The starting design was a 67-residue minibinder with three helices, modelled against Antigen 84 from Cnuibacter physcomitrellae. Nothing here was measured: the structures and binding effects are all computational predictions.

Target: MTAEEVASARFTTTSFRAGYDTEDVDAFLADCVETLRWREGSARPEAPVTAKQVVDTRFGQTKFRAGYDQDEVDDLLDRVAATLHDAESVSDADGPSAGSAS

Starting binder: SRRTKIFLKMLKIMRKIRREPALSEEEVEEYEEQIEELEEEAGEDEELREWFLRLIKLLKKKRKKSQ

This is the structural model for those sequences.
């Protein structure tokens, strides 16, 4: 999955069920896009997002207003996590590791 | 890639489990079977093993108390 695909992603908004808080999702996806762009050869962000962080991230749920469809957001995030997981596995094996065990 | 496909399947299972407030014993058994099949497909991948351990831990947390 590419940074451009994440940046252009659109989600159905919920009307009759809980969704994810749109501001929370938008903010996190922006961080994911920056990290994906770095993995694609662009400038490194100050705090790159890890696959573990993508999996562990939770968003506020909307009950009294529209939010993003949870299934659609989760599907996208799973693809982001998988992409980051692959990059971390290959790049970390060959990259500098002076400060980390492994 | 093959690792990526296995990881995606595992994440889908994890998110389904996470969304449930509690799981019945039958649901736990069904998820355990799905996880076992996926572990066989993954083989001895150490990075996937960490994720499987987290998934199993989550599954245990979601188990309904015996009624």
């Amino acid at each position: 999955m590419t940074a451009e695909e994440v940046a252009s992603a659109r989600f159905t908004t919920t009307s009759f069920r809980a969704g994810y808080d749109t501001e929370d999702v938008d903010a996190f996806l922006a961080d994911c896009v920056e990290t994906l762009r770095w993995r694609e050869g662009s400038a490194r962000p100050e705090a790159p997002v890890t696959a573990k962080q993508v999996v562990d991230t939770r968003f506020g749920q909307t009950k009294f207003r529209a939010g993003y469809d949870q299934d659609e957001v989760d599907d996208l995030l799973d693809r982001v996590a998988a992409t980051l997981h692959d990059a971390e596995s290959v790049s970390d094996a060959d990259g500098p590791s002076a400060g980390s065990a492994s | 890639s093959r690792r990526t496909k296995i990881f995606l399947k595992m994440l889908k299972i994890m998110r389904k489990i996470r969304r449930e407030p509690a799981l019945s014993e039958e649901e736990v058994e069904e998820y355990e079977e799905q996880i076992e099949e996926l572990e066989e497909e993954a083989g001895e991948d150490e990075e996937l093993r960490e994720w499987f351990l987290r998934l199993i831990k989550l599954l245990k947390k979601k188990r309904k108390k015996s009624q």

The binder's first helix lay across the target, with Phe7, Leu8, Leu11 and Met14 covering a surface around the target's Val55, Asp78, Ala81, Ala82 and His85. Binder Arg15 and Arg19 faced a row of aspartates, while Trp51 and Arg54 reached in from the third helix. Each mutant was built on the best design so far, the template, and compared with it. All mutations were in the binder.

The first mutant combined methionine 14 to histidine, arginine 18 to glutamine and glutamate 47 to aspartate. The old residues had, respectively, rested on the target's Val55, hydrogen-bonded to its backbone and bonded to Ser89. Predicted engagement of the target intensified, and this became the template. His14 stayed on Val55, Gln18 bonded to the backbone of target Val55 and Asp56 while touching Arg58, and Asp47 switched to His85. The new bonds may have helped, but no mutation was isolated.

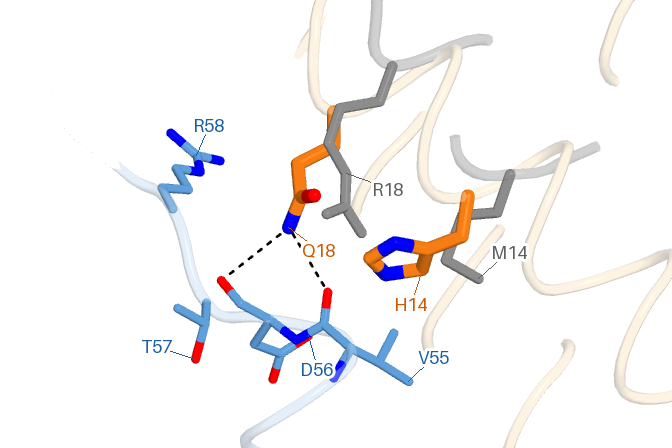
Arginine 18 to glutamine and methionine 14 to histidine near Val55, Asp56 and Arg58, with old side chains gray, new ones orange and target residues blue. Each close-up shows one of several predicted models, with close polar atoms joined by dashes; the text counts only contacts that most of the models share.

Next came arginine 15 to tyrosine. The arginine had bonded to the backbone of target Val54 and Thr57 and formed a salt bridge with Asp78. The model suggested far lower affinity and could not place the binder reliably. Tyrosine presumably could not replace a long, positive side chain that donates hydrogen bonds in several directions.

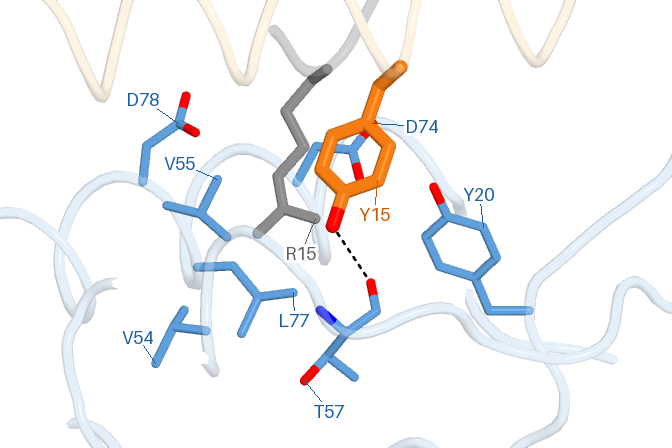
Arginine 15 to tyrosine among the target's Val54, Thr57, Asp74 and Asp78.

Leucine 11 to arginine, lysine 12 to glutamate and arginine 19 to glutamine went in together. Leu11 had touched the target's Val55 and Asp78, Lys12 had paired with Asp75, and Arg19 with Asp71 and Asp74. Introducing them was predicted to lower binding sharply, and no dependable complex emerged. Lost charge pairing and a crowded position 11 were both plausible causes.

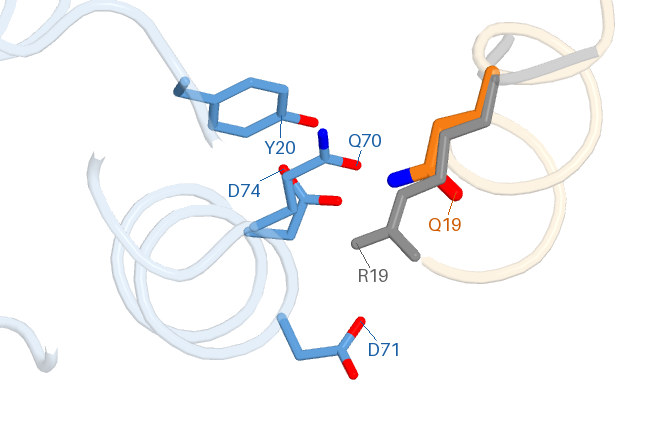
Arginine 19 to glutamine, overlaid on the template's pose, near target Gln70, Asp71 and Asp74.

Arginine 19 to lysine altered a residue that bridged the target's Asp71 and Asp74 and bonded to the backbone of Gln70. The computed outcome was essentially no change, so the template stayed. Lysine kept only the Asp74 bridge, and binder Arg15 gained one to the same aspartate. Retaining the positive charge may have been enough.

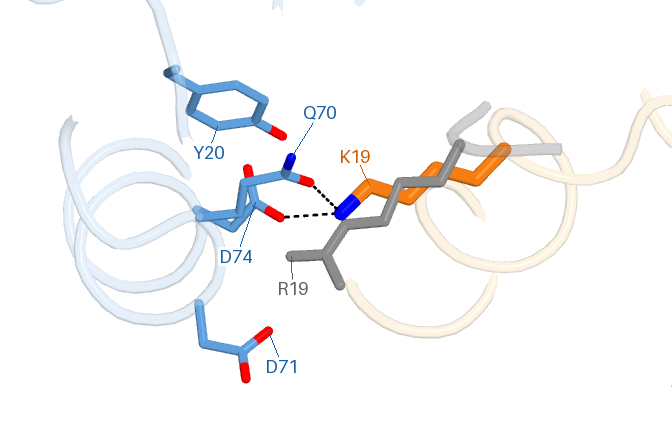
Arginine 19 to lysine beside the target's Gln70, Asp71 and Asp74.

Tryptophan 51 to glutamine replaced the ring lying against the target's Ala51, Lys52, Val55 and His85. This greatly decreased predicted affinity and left the binding mode uncertain. A smaller, polar side chain probably could not cover that broad patch.

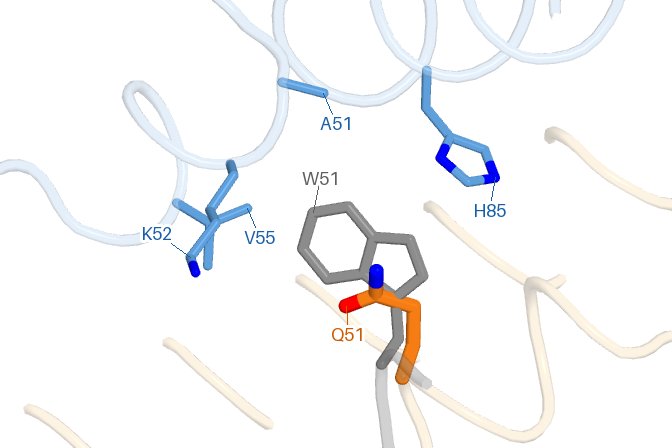
Tryptophan 51 to glutamine by the target's Ala51, Lys52, Val55 and His85.

Another mutant carried histidine 14 to alanine, glutamate 50 to leucine and arginine 54 to tyrosine. His14 had touched target Val55, Glu50 had grazed Lys52, and Arg54 had paired with Asp56 despite lying near the positive Lys52. There was reason to expect weaker binding, and the model found no convincing placement. Losing the salt bridge or the cover over Val55 could have been responsible.

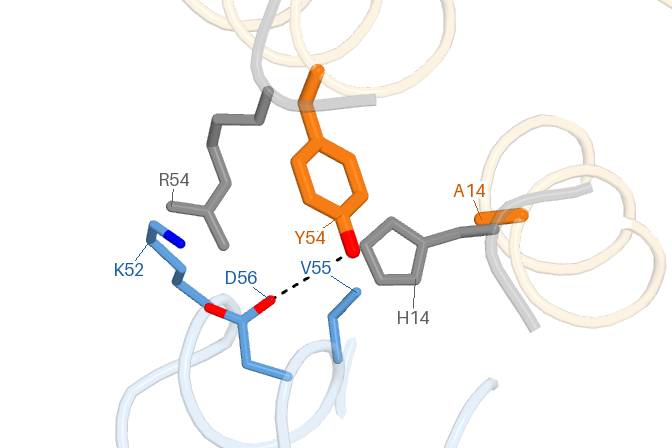
Arginine 54 to tyrosine and histidine 14 to alanine near target Lys52, Val55 and Asp56.

Phenylalanine 7 to tyrosine was paired with aspartate 47 to glutamate. Phe7 had sat against the target's Ala81, Ala82 and His85, and Asp47 had bonded to His85. Modelled engagement waned steeply, with no trustworthy pose. Since the starting design had docked with Glu47, suspicion fell on the added hydroxyl in a snug, largely nonpolar spot, though it was not tested alone.

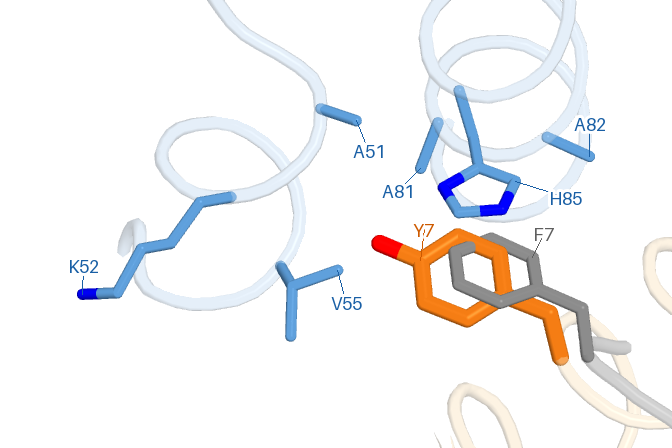
Phenylalanine 7 to tyrosine against the target's Ala81, Ala82 and His85.

Histidine 14 to leucine changed a side chain resting on target Val55. The model put affinity lower than before, and the template kept its histidine. Leucine still touched Val55, so the contacts did not explain the loss.

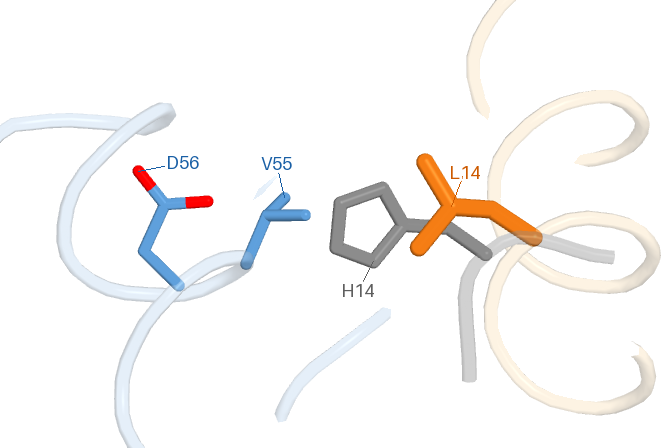
Histidine 14 to leucine next to the target's Val55 and Asp56.

Leucine 11 to valine shortened a residue wedged against the target's Val55 and Asp78. This was predicted to raise binding and was carried forward. Valine kept both contacts, and binder Lys12 gained a salt bridge to Asp78. The smaller side chain may have let the helix settle more comfortably.

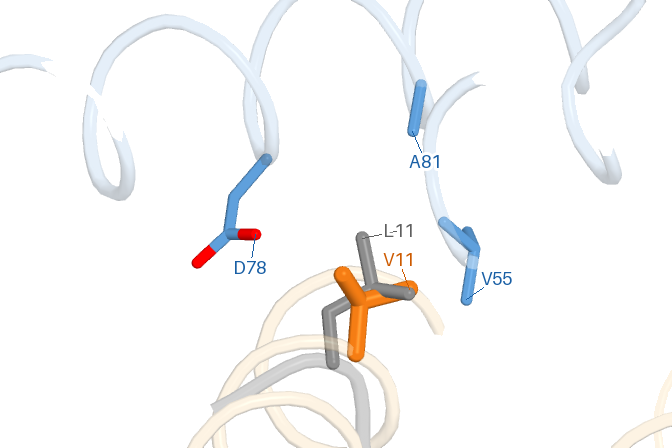
Leucine 11 to valine among the target's Val55, Asp78 and Ala81.

Leucine 8 to lysine came with lysine 16 to arginine. In this template Leu8 only brushed target Ala82, and Lys16 had no lasting partner. The computed outcome was an improvement, and both were kept. Lys8 lay along the target's Asp78, Arg79 and Ala82, while Arg16 bridged to Asp71. Binder Val11 also reached Ala81, and Arg15 traded its Asp78 bridge for Asp74. Long, positive side chains seemed to suit this acidic face, though their shares could not be separated.

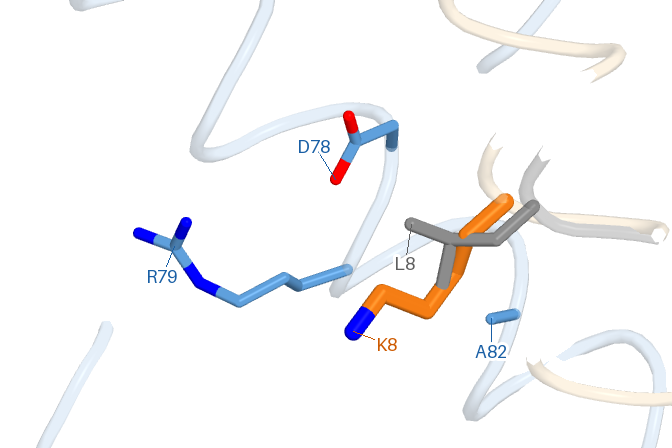
Leucine 8 to lysine beside the target's Asp78, Arg79 and Ala82.

Arginine 15 to glutamate and arginine 54 to alanine followed. Arg15 had held the backbone of target Val54, Val55 and Thr57 and paired with Asp74, while binder Arg54 had paired with Asp56. Predicted affinity fell heavily, and the binder had no reliable position. Glutamate among aspartates and backbone carbonyls was probably repelled, and the alanine may have added to the loss.

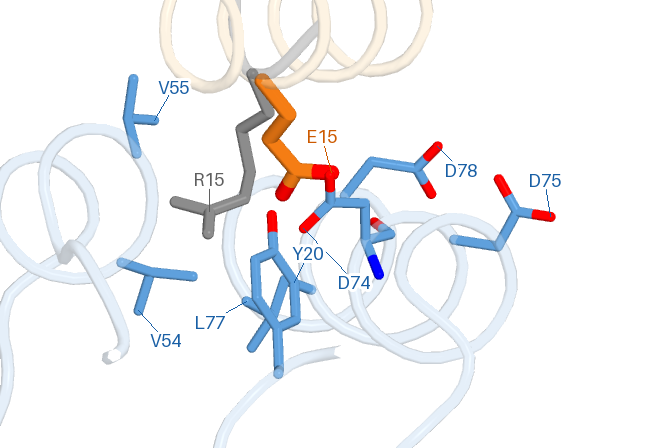
Arginine 15 to glutamate, overlaid on the template's pose, near target Val54, Asp74 and Asp78.

Methionine 10 to isoleucine, proline 21 to glutamate and phenylalanine 52 to leucine involved no residue in regular contact with the target. Binding was expected to be weaker, so the template stood. The new residues also stayed clear, but binder Gln18 lost its hold on target Val55 and Asp56, perhaps through altered packing within the binder.

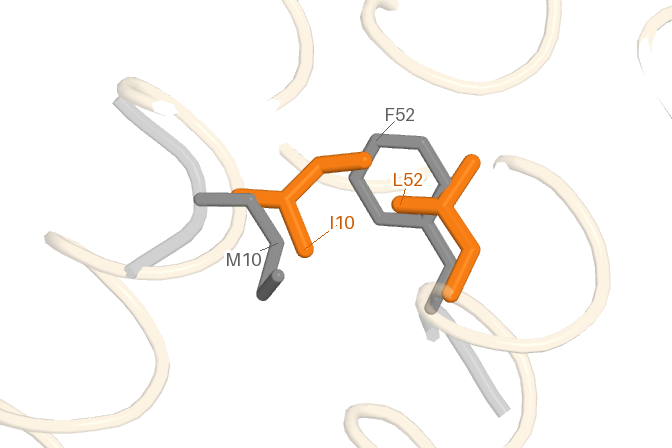
Methionine 10 to isoleucine and phenylalanine 52 to leucine, with no target residue close enough to draw.

Glutamate 40 to lysine reversed a charge on the second helix, away from the interface. Predicted engagement dropped a long way. Lys40 did not reach the target either, yet binder Arg15 and Gln18 lost their bonds to the Val55 backbone, and Val11 left Ala81. New contacts from binder Arg3 and Arg19 evidently did not compensate. The effect looked indirect, and its cause was unclear.

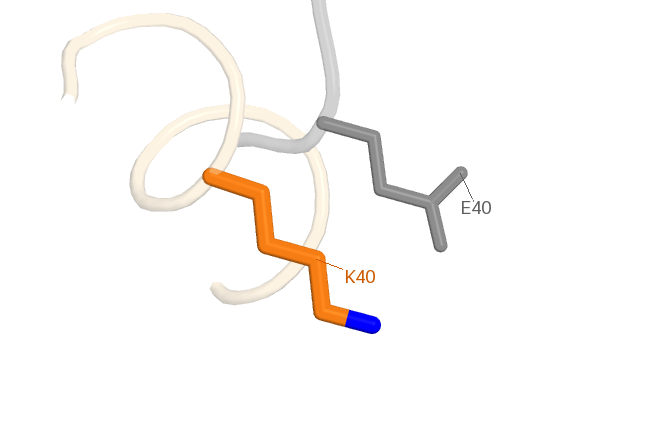
Glutamate 40 to lysine, with no target residue within drawing range.

Proline 21 to glutamate returned, now with alanine 42 to valine and leucine 59 to phenylalanine, all at positions off the interface. The model suggested higher affinity, making this the template. No new contact accounted for it, although larger hydrophobic residues might have firmed up the fold. Glu21 had now appeared in both a loss and a gain, so it could not be credited alone.

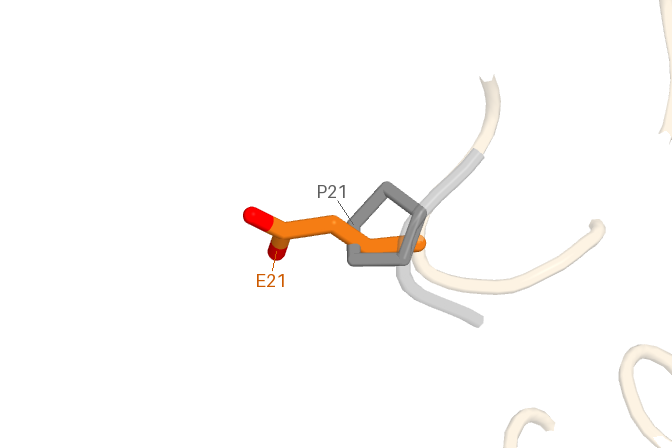
Proline 21 to glutamate, with no target residue near enough to show.

Lysine 12 to histidine changed a residue that formed a salt bridge with target Asp75. The mutation was predicted to raise binding and was retained. Histidine only skimmed Asp75 and Asp78, which left the gain unexplained but suggested that this bridge was dispensable.

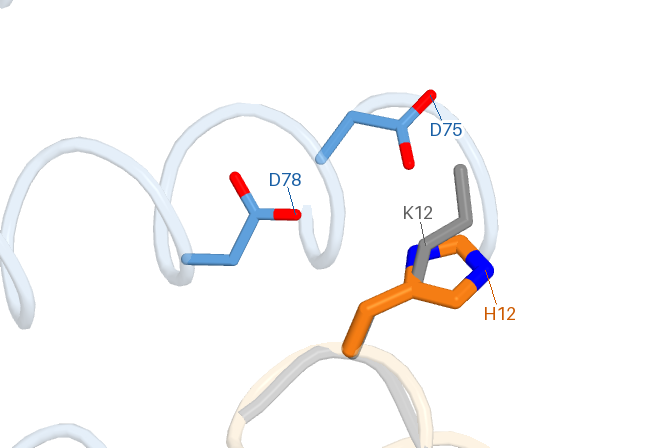
Lysine 12 to histidine near the target's Asp75 and Asp78.

Arginine 15 to lysine was combined with leucine 48 to glycine. Arg15 had its backbone bonds, its bridge to target Asp74 and a contact with Leu77, whereas Leu48 just brushed His85. The modelled outcome was a loss. Lysine preserved the backbone bonds but not the bridge or the Leu77 contact, and Gly48 touched nothing consistently. Glycine may also have loosened the third helix.

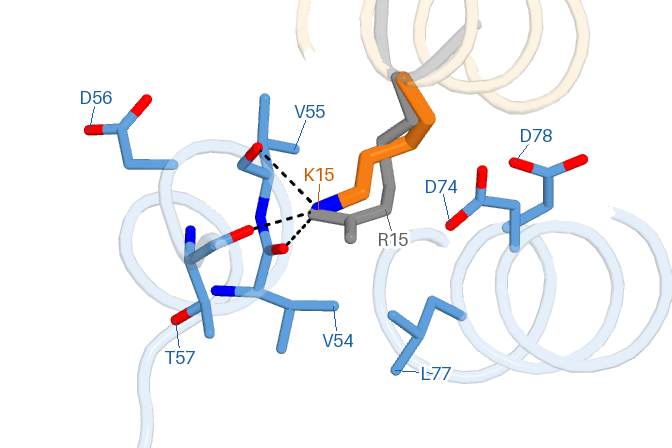
Arginine 15 to lysine among the target's Val54, Val55, Thr57 and Asp74.

Phenylalanine 7 to tryptophan, arginine 15 to leucine and arginine 19 to glutamine came next. Phe7 had covered the target's Ala81, Ala82 and His85, and between them the arginines had engaged its backbone, Asp71 and Asp74. Predicted affinity decreased drastically, and no credible complex formed. Extra bulk at position 7, the missing charges or both could have been the cause.

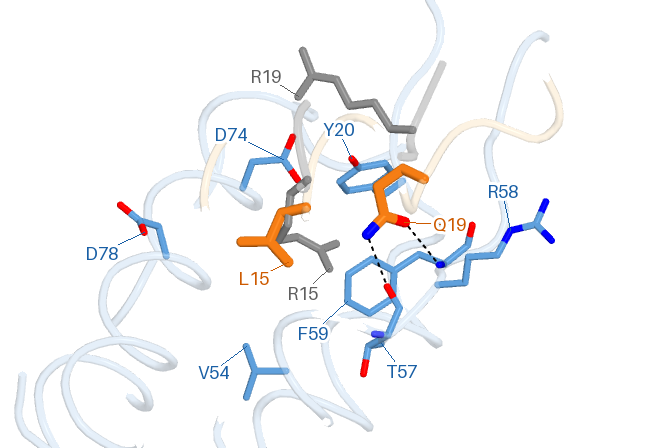
Arginine 15 to leucine and arginine 19 to glutamine near target Val54, Thr57, Asp74 and Asp78.

Isoleucine 17 to valine, valine 28 to isoleucine, glutamate 29 to alanine and lysine 65 to alanine all affected residues with no persistent hold on the target. There was reason to expect stronger binding, and the set joined the template. The replacements made no lasting contacts either, so the benefit presumably arose within the binder.

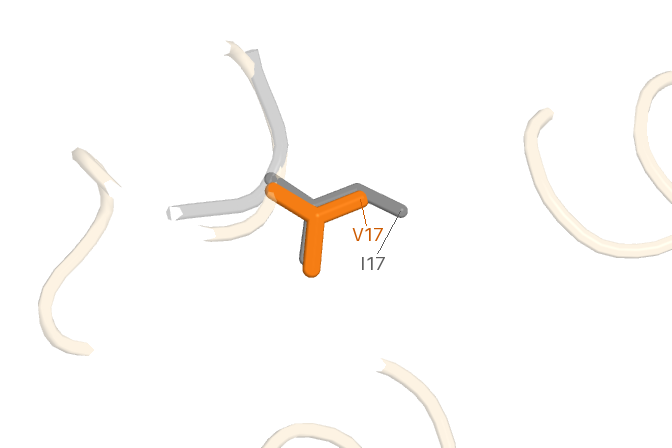
Isoleucine 17 to valine, with no target residue close enough to appear.

Arginine 16 to tyrosine replaced a residue bridging the target's Asp71 and Asp75. Predicted engagement persisted about unchanged, and the template was kept. Tyrosine only grazed Asp71, but binder Gln18 and Arg19 found backbone bonds to target Thr57 and Gln70, and that rearrangement may have offset the lost bridges.

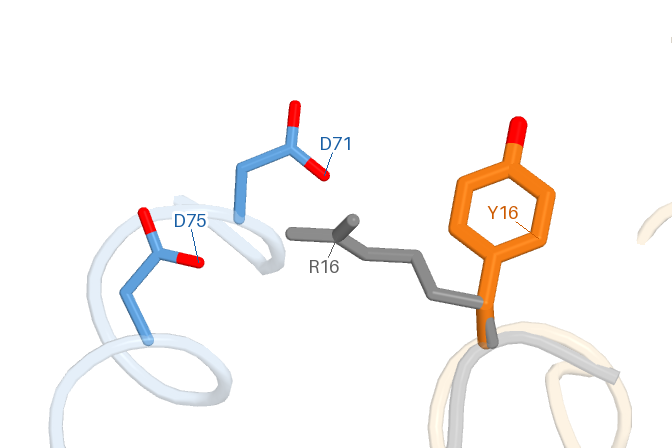
Arginine 16 to tyrosine beside the target's Asp71 and Asp75.

The best design overall was therefore the template with Arg16 still in place. It was predicted to bind far better than the start, with a confidently modelled interface.

Final binder: SRRTKIFKKMVHIHRRVQREEALSEEEIAEYEEQIEELEEEVGEDEDLREWFLRLIKLFKKKRKASQ

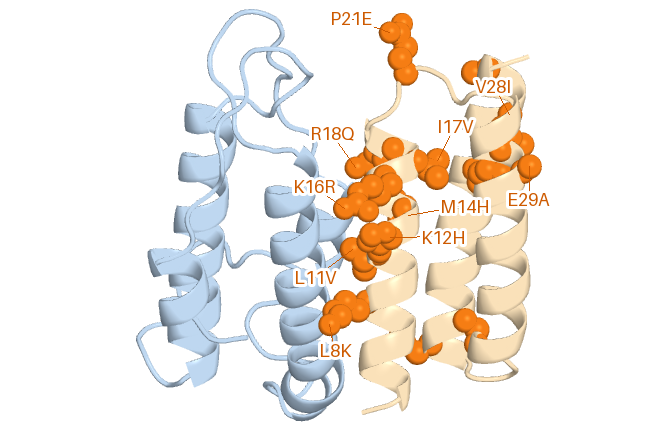
The final complex, with the target pale blue, the binder pale orange and side chains that differ from the start as orange spheres.

For this target, the predictions favored a compact nonpolar center on the binder: phenylalanine at 7 against the target's Ala81, Ala82 and His85, valine rather than leucine at 11, and tryptophan at 51 over Ala51, Lys52 and Val55. Beside it they favored arginine at 15, reaching both the target's backbone around Val55 and its Asp74. Every mutant that replaced this arginine fared worse.

Around that center, the preferred binder had histidines at 12 and 14, Lys8 along target Asp78, Gln18 on the target's backbone, Asp47 by His85 and Arg54 by Asp56, although the last four were never tested singly. Position 19 accepted arginine or lysine facing the aspartates, and position 16 tolerated tyrosine.

The predictions argued against tyrosine at 15, glutamine at 51, leucine at 14 and lysine at the distant position 40. Less directly, they also disfavored larger rings at 7 and negative charges facing the target's aspartate row.